The target is a bacterial plasmid stabilization system protein.

Target sequence: MYRVVIQPTAFKLLKEISDRRILKKISDRIDKLKESPEIQGKPLLGELDGYYSVRAVGQRYRIIYAIEQAQVTVMIVALGIRKDGSKQDVYALAKKLLRLGLLDESEEDQDDD

Starting binder sequence: SEAELKRHNRLFLEIAEEEVRKDPGSEELKKFLEVFLILRERGIEFGPPRKVTKRNIRRFIFWLRSR

Co-folded model of the target and the binder:
Amino acid sequence: MYRVVIQPTAFKLLKEISDRRILKKISDRIDKLKESPEIQGKPLLGELDGYYSVRAVGQRYRIIYAIEQAQVTVMIVALGIRKDGSKQDVYALAKKLLRLGLLDESEEDQDDD
Amino acid sequence: SEAELKRHNRLFLEIAEEEVRKDPGSEELKKFLEVFLILRERGIEFGPPRKVTKRNIRRFIFWLRSR
Repeated sequence: MYRVVIQPTAFKLLKEISDRRILKKISDRIDKLKESPEIQGKPLLGELDGYYSVRAVGQRYRIIYAIEQAQVTVMIVALGIRKDGSKQDVYALAKKLLRLGLLDESEEDQDDD
Repeated sequence: SEAELKRHNRLFLEIAEEEVRKDPGSEELKKFLEVFLILRERGIEFGPPRKVTKRNIRRFIFWLRSR
């Protein structure tokens, strides 16, 4: 059984959802990723290579995650509405966050003392 | 490790509650705590995948508050 961890980027996106019922449905969907996350989601390609997505709240929302198998951990990195052609589309937001270095919270900016 | 994540979530909550005390009328911070508690009910943890530090947590909280 995997541990599920919400990344800061995904947390901010959850905070932007005003409808508590939608928040709970998304959270319930995320909870299901504790078991067999590698077969539930669709692997993404191109710029988001290495990430997976699953549907939530019917087919309106997507949850984007990475699997750290060595640590038995699912990292939820982004989520939001699927709206093709929109800057508010979840995949467009995830790509923007990746280009800003916010999806991975890379440790390459470590102190060089 | 599971211990590091639990420490991170506790530290994060402490810092977030401190920020709420500084700005008790902030609806943004109240929504933040609501989301955190909903996730915690389900055993969903919050944190960066790598280093757990006060600096990283404060950077994230400032990022949340910037909008």

All structures and effects on binding described here are computed predictions, not measurements.

Q: The binder's R42, in helix 2, lies against target S27, forms a salt bridge with D28 and has a backbone hydrogen bond with K34, while its loop residue R50 grazes target E105. Is R42Q + R50D predicted to strengthen or weaken the complex?

A: Weaken it, so the starting design remains the running best. The mutant cannot be placed reliably on the target. Losing positive charge near acidic target residues may be the cause, but neither edit can be singled out.

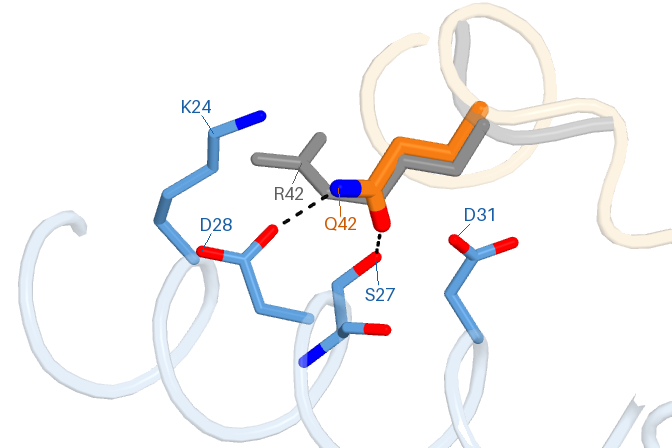
R42Q beside target S27, D28 and D31, with the old side chain gray, the new one orange and the target's residues blue. Dashes in these pictures mark polar contacts in a single prediction; the text goes by what most predictions agree on, which may be fewer bonds.

Q: Binder L64, in helix 3, brushes target K12 and K15, and the binder's terminal R67 just reaches K12. Does L64Y + R67S show enhanced predicted affinity over the running best?

A: No, comparable. The tyrosine settles against target F11, K12 and K15, and the serine stays at the fringe of K12. The fuller contact brings no evident benefit.

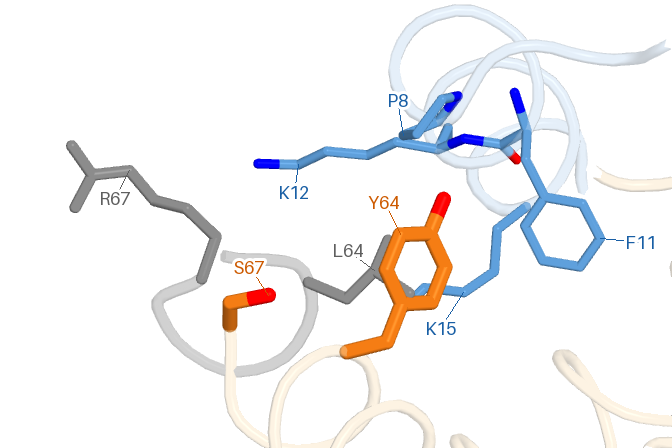
L64Y + R67S with target P8, F11, K12 and K15.

Q: Binder L5, in helix 1, lightly touches target strand residues R3 and V5, and binder R55, in helix 3, forms a salt bridge with target D111. Does L5I + R55M bring about stronger modelled binding?

A: No; it roughly matches the running best. The isoleucine grazes only R3, and the methionine finds no lasting partner. A new salt bridge between binder R67 and target E16 may offset the one lost.

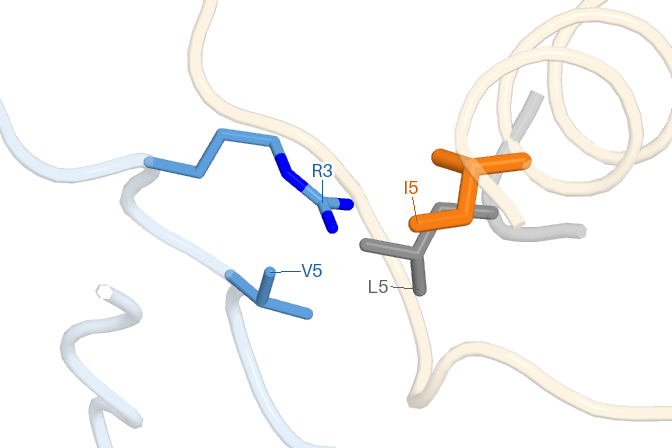
L5I next to target R3 and V5.

Q: Binder L5 skims target R3 and V5, as binder R67 does target K12. Is L5I + R67K expected to strengthen or weaken the complex?

A: Neither. The isoleucine keeps both faint contacts, while the lysine has no consistent contact with the target. These conservative edits probably alter too little of the interface to matter.

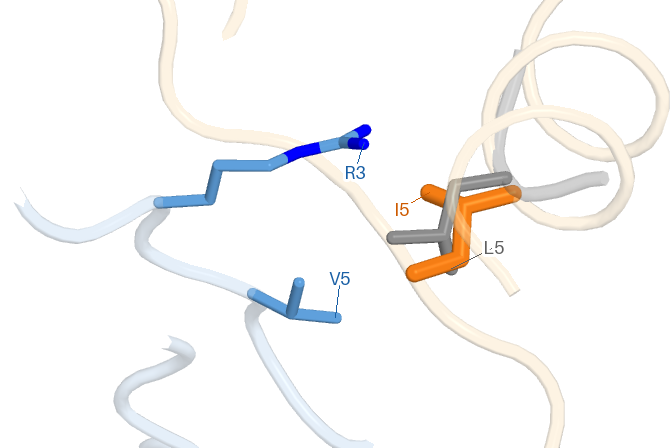
L5I beside target residues R3 and V5.

Q: The binder's loop residue I44 nestles among target V4, I6, I30 and D31, and its L5 grazes target R3 and V5. Does L5V + I44Y show enhanced computed affinity?

A: No, comparable. The valine falls out of contact. The tyrosine keeps the isoleucine's neighbors and hydrogen-bonds to target D31 and the S27 backbone, and binder R42 gains a salt bridge to D31. Losses may cancel these gains: binder K31 and R42 give up hydrogen bonds to target I17 and K34, respectively, and binder L39 leaves target I6.

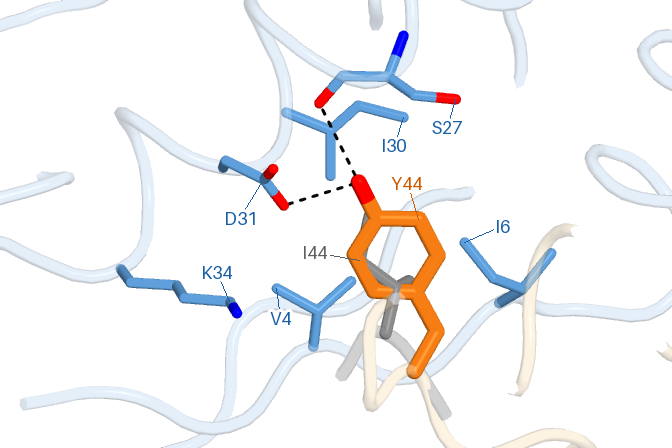
I44Y among target V4, I6, S27, I30 and D31.

Q: Does I44Y alone, replacing the side chain that meets target V4, I6, I30 and D31, bring about stronger predicted binding?

A: No; binding stays about level with the running best. The tyrosine makes the same hydrogen bonds, and the binder shifts on the target. Its R42 gains bonds to target S27 and D31, but its K31 and L39 again lose target I17 and I6. The larger ring seems to be accommodated by trading contacts.

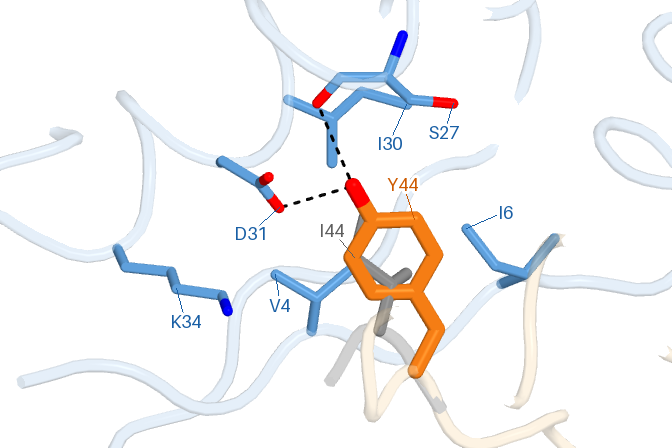
I44Y with target V4, I6, S27, I30, D31 and K34.

Q: Binder K31, in helix 2, rests on target K15 and hydrogen-bonds to the I17 backbone, while binder L64 brushes target K12 and K15. Does K31R + L64V strengthen or weaken the modelled complex?

A: It does neither. The arginine keeps the lysine's contacts and adds a hydrogen bond to the K15 backbone. The valine meets target F11 and K15, with a backbone hydrogen bond to the latter. Both edits preserve side-chain character, which may explain the tolerance.

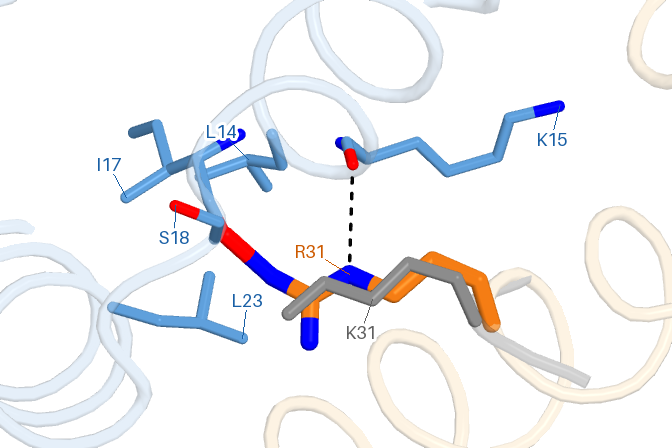
K31R near target L14, K15, I17 and S18.

Q: Binder R42 engages target S27, D28 and K34, and binder W63, in helix 3, leans on target K12 and shares a backbone hydrogen bond with it. Does R42W + W63E show enhanced predicted affinity?

A: No, greatly diminished, and no dependable bound arrangement emerges. Tryptophan cannot reproduce the salt bridge to D28, and glutamate lacks a broad ring to lay against K12. Either loss could be responsible.

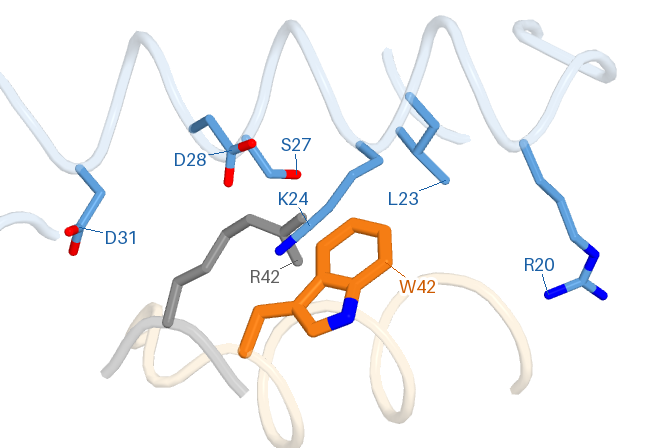
R42W beside target K24, S27, D28 and D31.

Q: Binder V35, in helix 2, sits among target F11, L14, K15 and L23, and the binder's loop residue F46 contacts target P8 and F11. Does V35F + F46N bring about stronger computed binding?

A: No, binding weakens sharply, and the binder's placement becomes uncertain. Phenylalanine may overcrowd the valine's site, while asparagine puts a polar group against a nonpolar patch. Their effects cannot be separated.

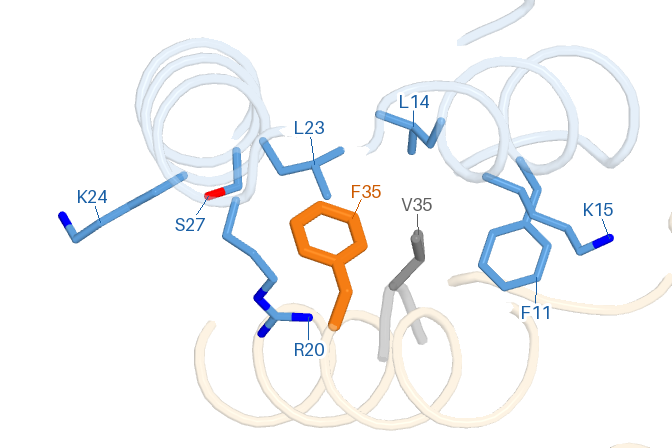
V35F among target F11, L14, K15 and L23.

Q: Binder F32, in helix 2, lies against target F11 and K15. Is F32V predicted to strengthen or weaken the complex?

A: Strengthen it, by a large margin, and this mutant becomes the running best. The valine touches the same target residues, so the contacts do not explain the gain. Possibly a smaller side chain lets helix 2 sit more comfortably over F11.

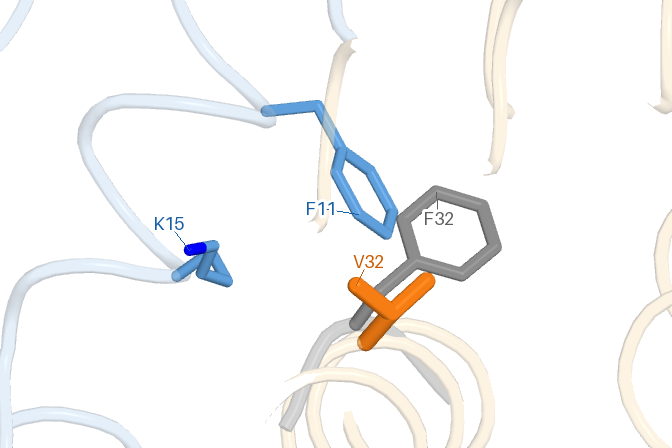
F32V against target F11 and K15.

Q: With F32V carried forward, binder I38 in helix 2 covers target L23 and K24. Binder R42 lies along target S27, D28 and D31, still bonded to D28 and K34. Does I38A + R42A show enhanced modelled affinity over the running best?

A: No, much diminished. The alanines scarcely reach L23 and S27. Binder E34 also loses its packing against target R20, and binder I44 against target V4 and D31. Shortening both side chains probably loosens the hold on this target helix, removing nonpolar surface and a salt bridge together.

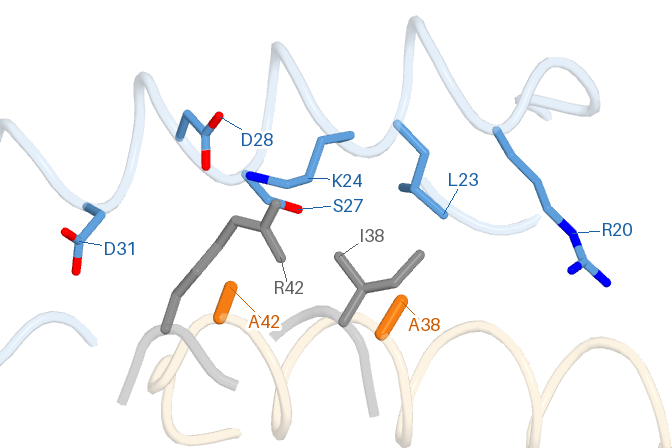
I38A + R42A facing target L23, K24, S27, D28 and D31.

Q: Binder F46 now contacts target I6, P8 and F11, and binder R65, in helix 3, grazes target K15. Does F46L + R65A bring about stronger predicted binding?

A: Yes, much stronger, and both edits join the running best. The leucine keeps I6 and F11, and the alanine makes a backbone hydrogen bond with K15. Binder R67 gains a salt bridge to target E16, while binder E45 and L64 lose contact with target R3 and K12, respectively. Leucine may fit the nonpolar patch better, or removing arginine may ease repulsion from K15; neither edit is tested alone.

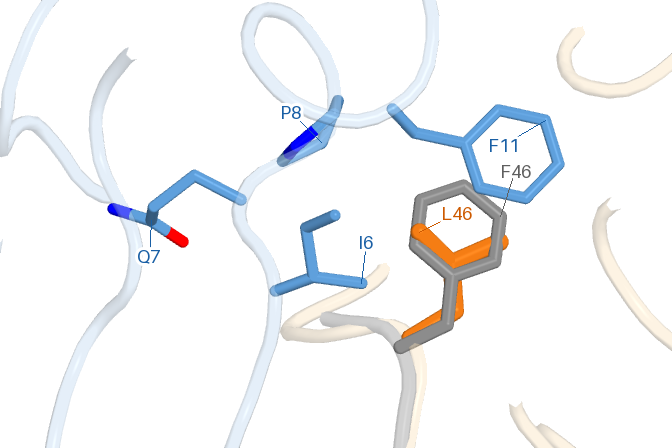
F46L beside target I6, Q7, P8 and F11.

Q: Binder E4, in helix 1, has no regular partner on the target, and binder F60, in helix 3, rests on target P8. Does E4R + F60Q strengthen or weaken the computed complex?

A: It strengthens it, and both edits are carried forward. The arginine lightly touches target E108 and D109, while the glutamine only skims P8. Binder L5, L46 and W63 pick up target V5, P8 and T9, respectively, though the salt bridge from binder R67 to target E16 disappears. Better charge matching or the resettling of neighbors could account for the gain.

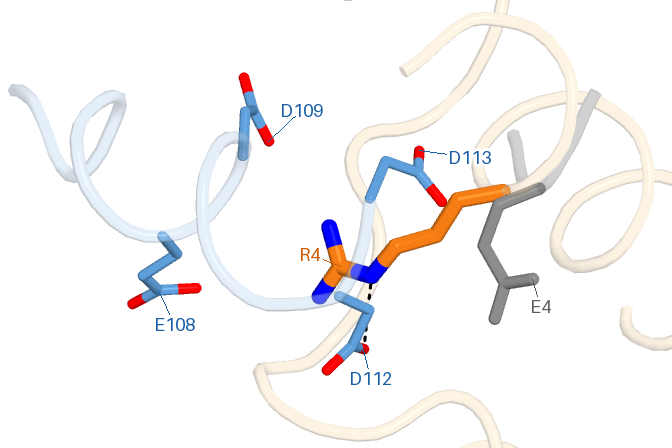
E4R near target E108, D109, D112 and D113.

Q: Binder I38 covers target L23 and K24, and binder L46 meets target I6, P8 and F11. Is I38Y + L46I expected to show enhanced affinity over the running best?

A: No, diminished. The tyrosine keeps K24 but loses L23, and the new isoleucine retains the leucine's partners. Binder R42 no longer lies against target D28, although binder K31 gains a hydrogen bond to the target's K15 backbone. Uncovering L23 is a plausible cost, but the altered branching at binder position 46 may also matter.

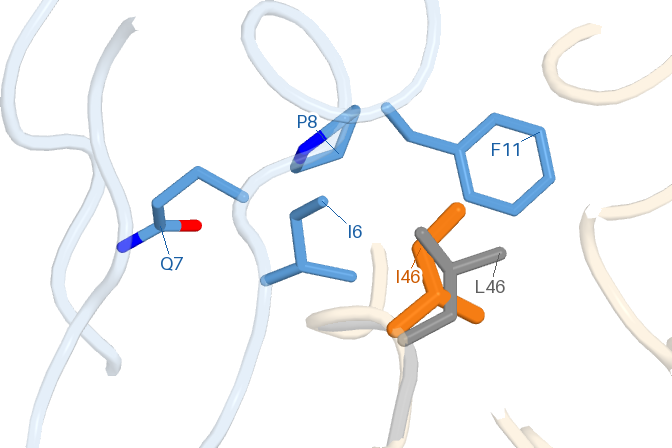
L46I with target I6, Q7, P8 and F11.

Q: Binder R50 just reaches target E108, while binder L64 now sits against target P8, F11 and K12, with a backbone hydrogen bond to K15. Does R50L + L64K bring about stronger modelled binding?

A: No, binding weakens greatly. The new leucine meets target Q110, but the lysine holds no lasting contact. Binder L46 loses target P8, and binder W63 and A65 lose their backbone hydrogen bonds to the target. New contacts from binder F12 to target F11 and binder K31 to target S18 do not compensate. Since tyrosine and valine are tolerated at position 64 in the starting design, a charge at this nonpolar site is a likely problem, though R50L may contribute.

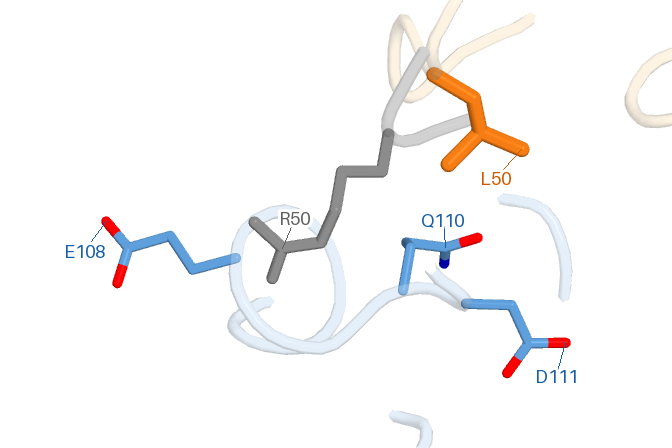
R50L near target E108, Q110 and D111.

Q: The binder's loop residue G47 forms a backbone-to-backbone hydrogen bond with target I6, and its Q60 skims target P8. Is G47Y + Q60M predicted to strengthen or weaken the complex?

A: Neither. The tyrosine keeps the backbone bond and spreads over target V5, Q7, M75 and S106, while the methionine restores closer contact with P8. Why this extra packing earns nothing is unclear.

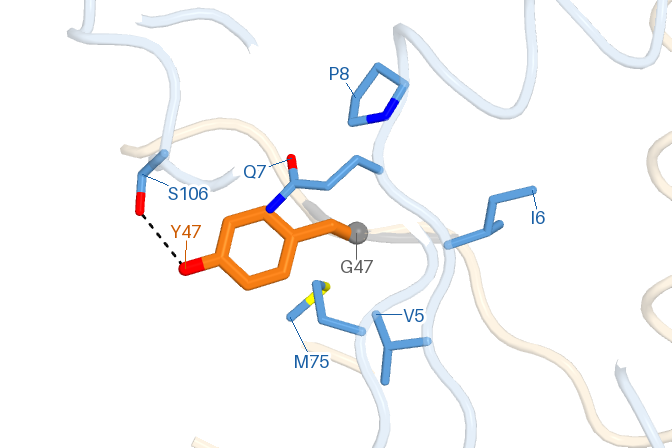
G47Y among target V5, I6, Q7, M75 and S106.

Q: The binder's loop residue V52 makes no sustained target contact, and its S66, near the chain's end, hydrogen-bonds with target K12 and K15. Does V52I + S66G show enhanced computed affinity?

A: No, comparable. The isoleucine stays out of the interface, and the glycine loses the hydrogen bonds, merely brushing K12. Such bonds may be worth little at a chain end, where water can readily replace them.

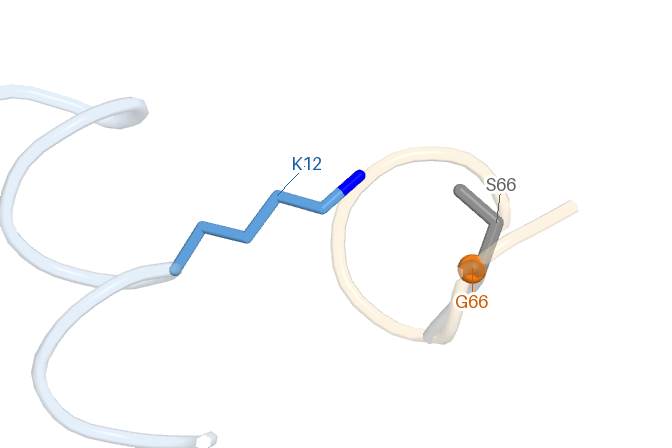
S66G beside target K12.

Q: Binder V35 sits among target F11, L14, K15 and L23, and binder G47 pairs with the backbone of target I6. Does V35I + G47K bring about stronger predicted binding?

A: No; it is about equal to the running best. The isoleucine keeps all but L23, and the lysine retains the backbone bond while reaching target V5, Q7 and M75. Binder I44 gains target S27, and binder E2 loses packing against target R3. Position 35 seems able to absorb a small increase in size.

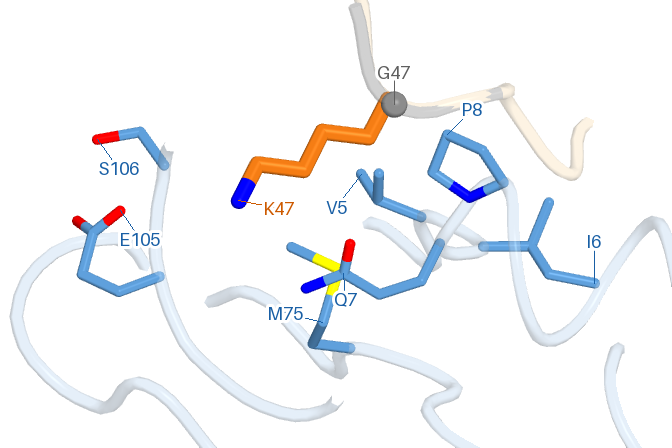
G47K among target V5, I6, Q7 and M75.

Q: Binder G47 meets the target through its backbone hydrogen bond with I6. Does G47P strengthen or weaken the modelled complex?

A: It does neither. Proline has no amide hydrogen and loses that bond, but its ring rests on target V5. Binder E45 gains a salt bridge to target R3 and contact with V5, as binder E2 and L5 give up those respective interactions. The exchanges appear to balance.

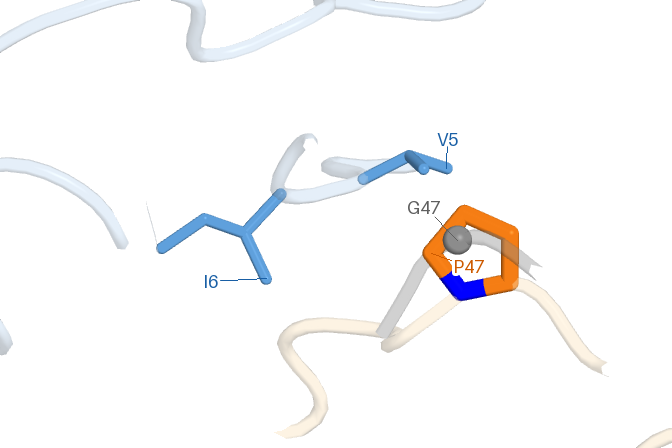
G47P next to target V5 and I6.

The best design overall carries E4R + F32V + F46L + F60Q + R65A. It is predicted to bind far better than the start, with a confidently modelled interface.

Final binder sequence: SEARLKRHNRLFLEIAEEEVRKDPGSEELKKVLEVFLILRERGIELGPPRKVTKRNIRRQIFWLASR

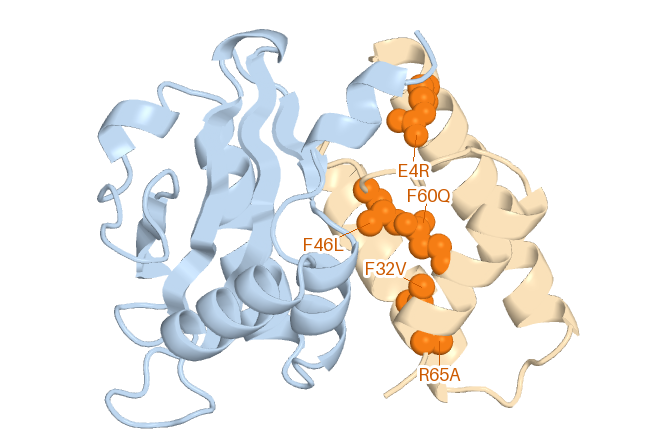
The whole final complex, with the target pale blue, the binder pale orange and the side chains that differ from the start as orange spheres.

For this target, the predictions favor a binder that covers the patch formed by target I6, P8, F11, L14 and L23 with well-fitting nonpolar side chains. Binder V32, V35, F36, I38 and L39 supply these from helix 2, I44 and L46 from the loop, and W63 and L64 from helix 3. Valine over phenylalanine at position 32 is the only gain traced to a single edit. Leucine at 46 with alanine at 65, and arginine at 4 with glutamine at 60, are favored as pairs.

Around that core, the favored designs match charges, with binder R42 facing target D28, binder E34 facing target R20 and binder E2 facing target R3. Binder E45 and G47 pair through their backbones with the target strand, although position 47 accepts quite different residues. Added contacts there, or added hydrogen bonds at position 44, bring no predicted advantage.

The warnings all come from paired edits, so individual blame is uncertain. Every mutant that replaces binder R42 is predicted to bind more weakly, as is every one that replaces R50. The predictions also favor keeping binder positions 35 and 38 aliphatic and moderate in size, position 46 nonpolar, and positions 63 and 64 free of charge.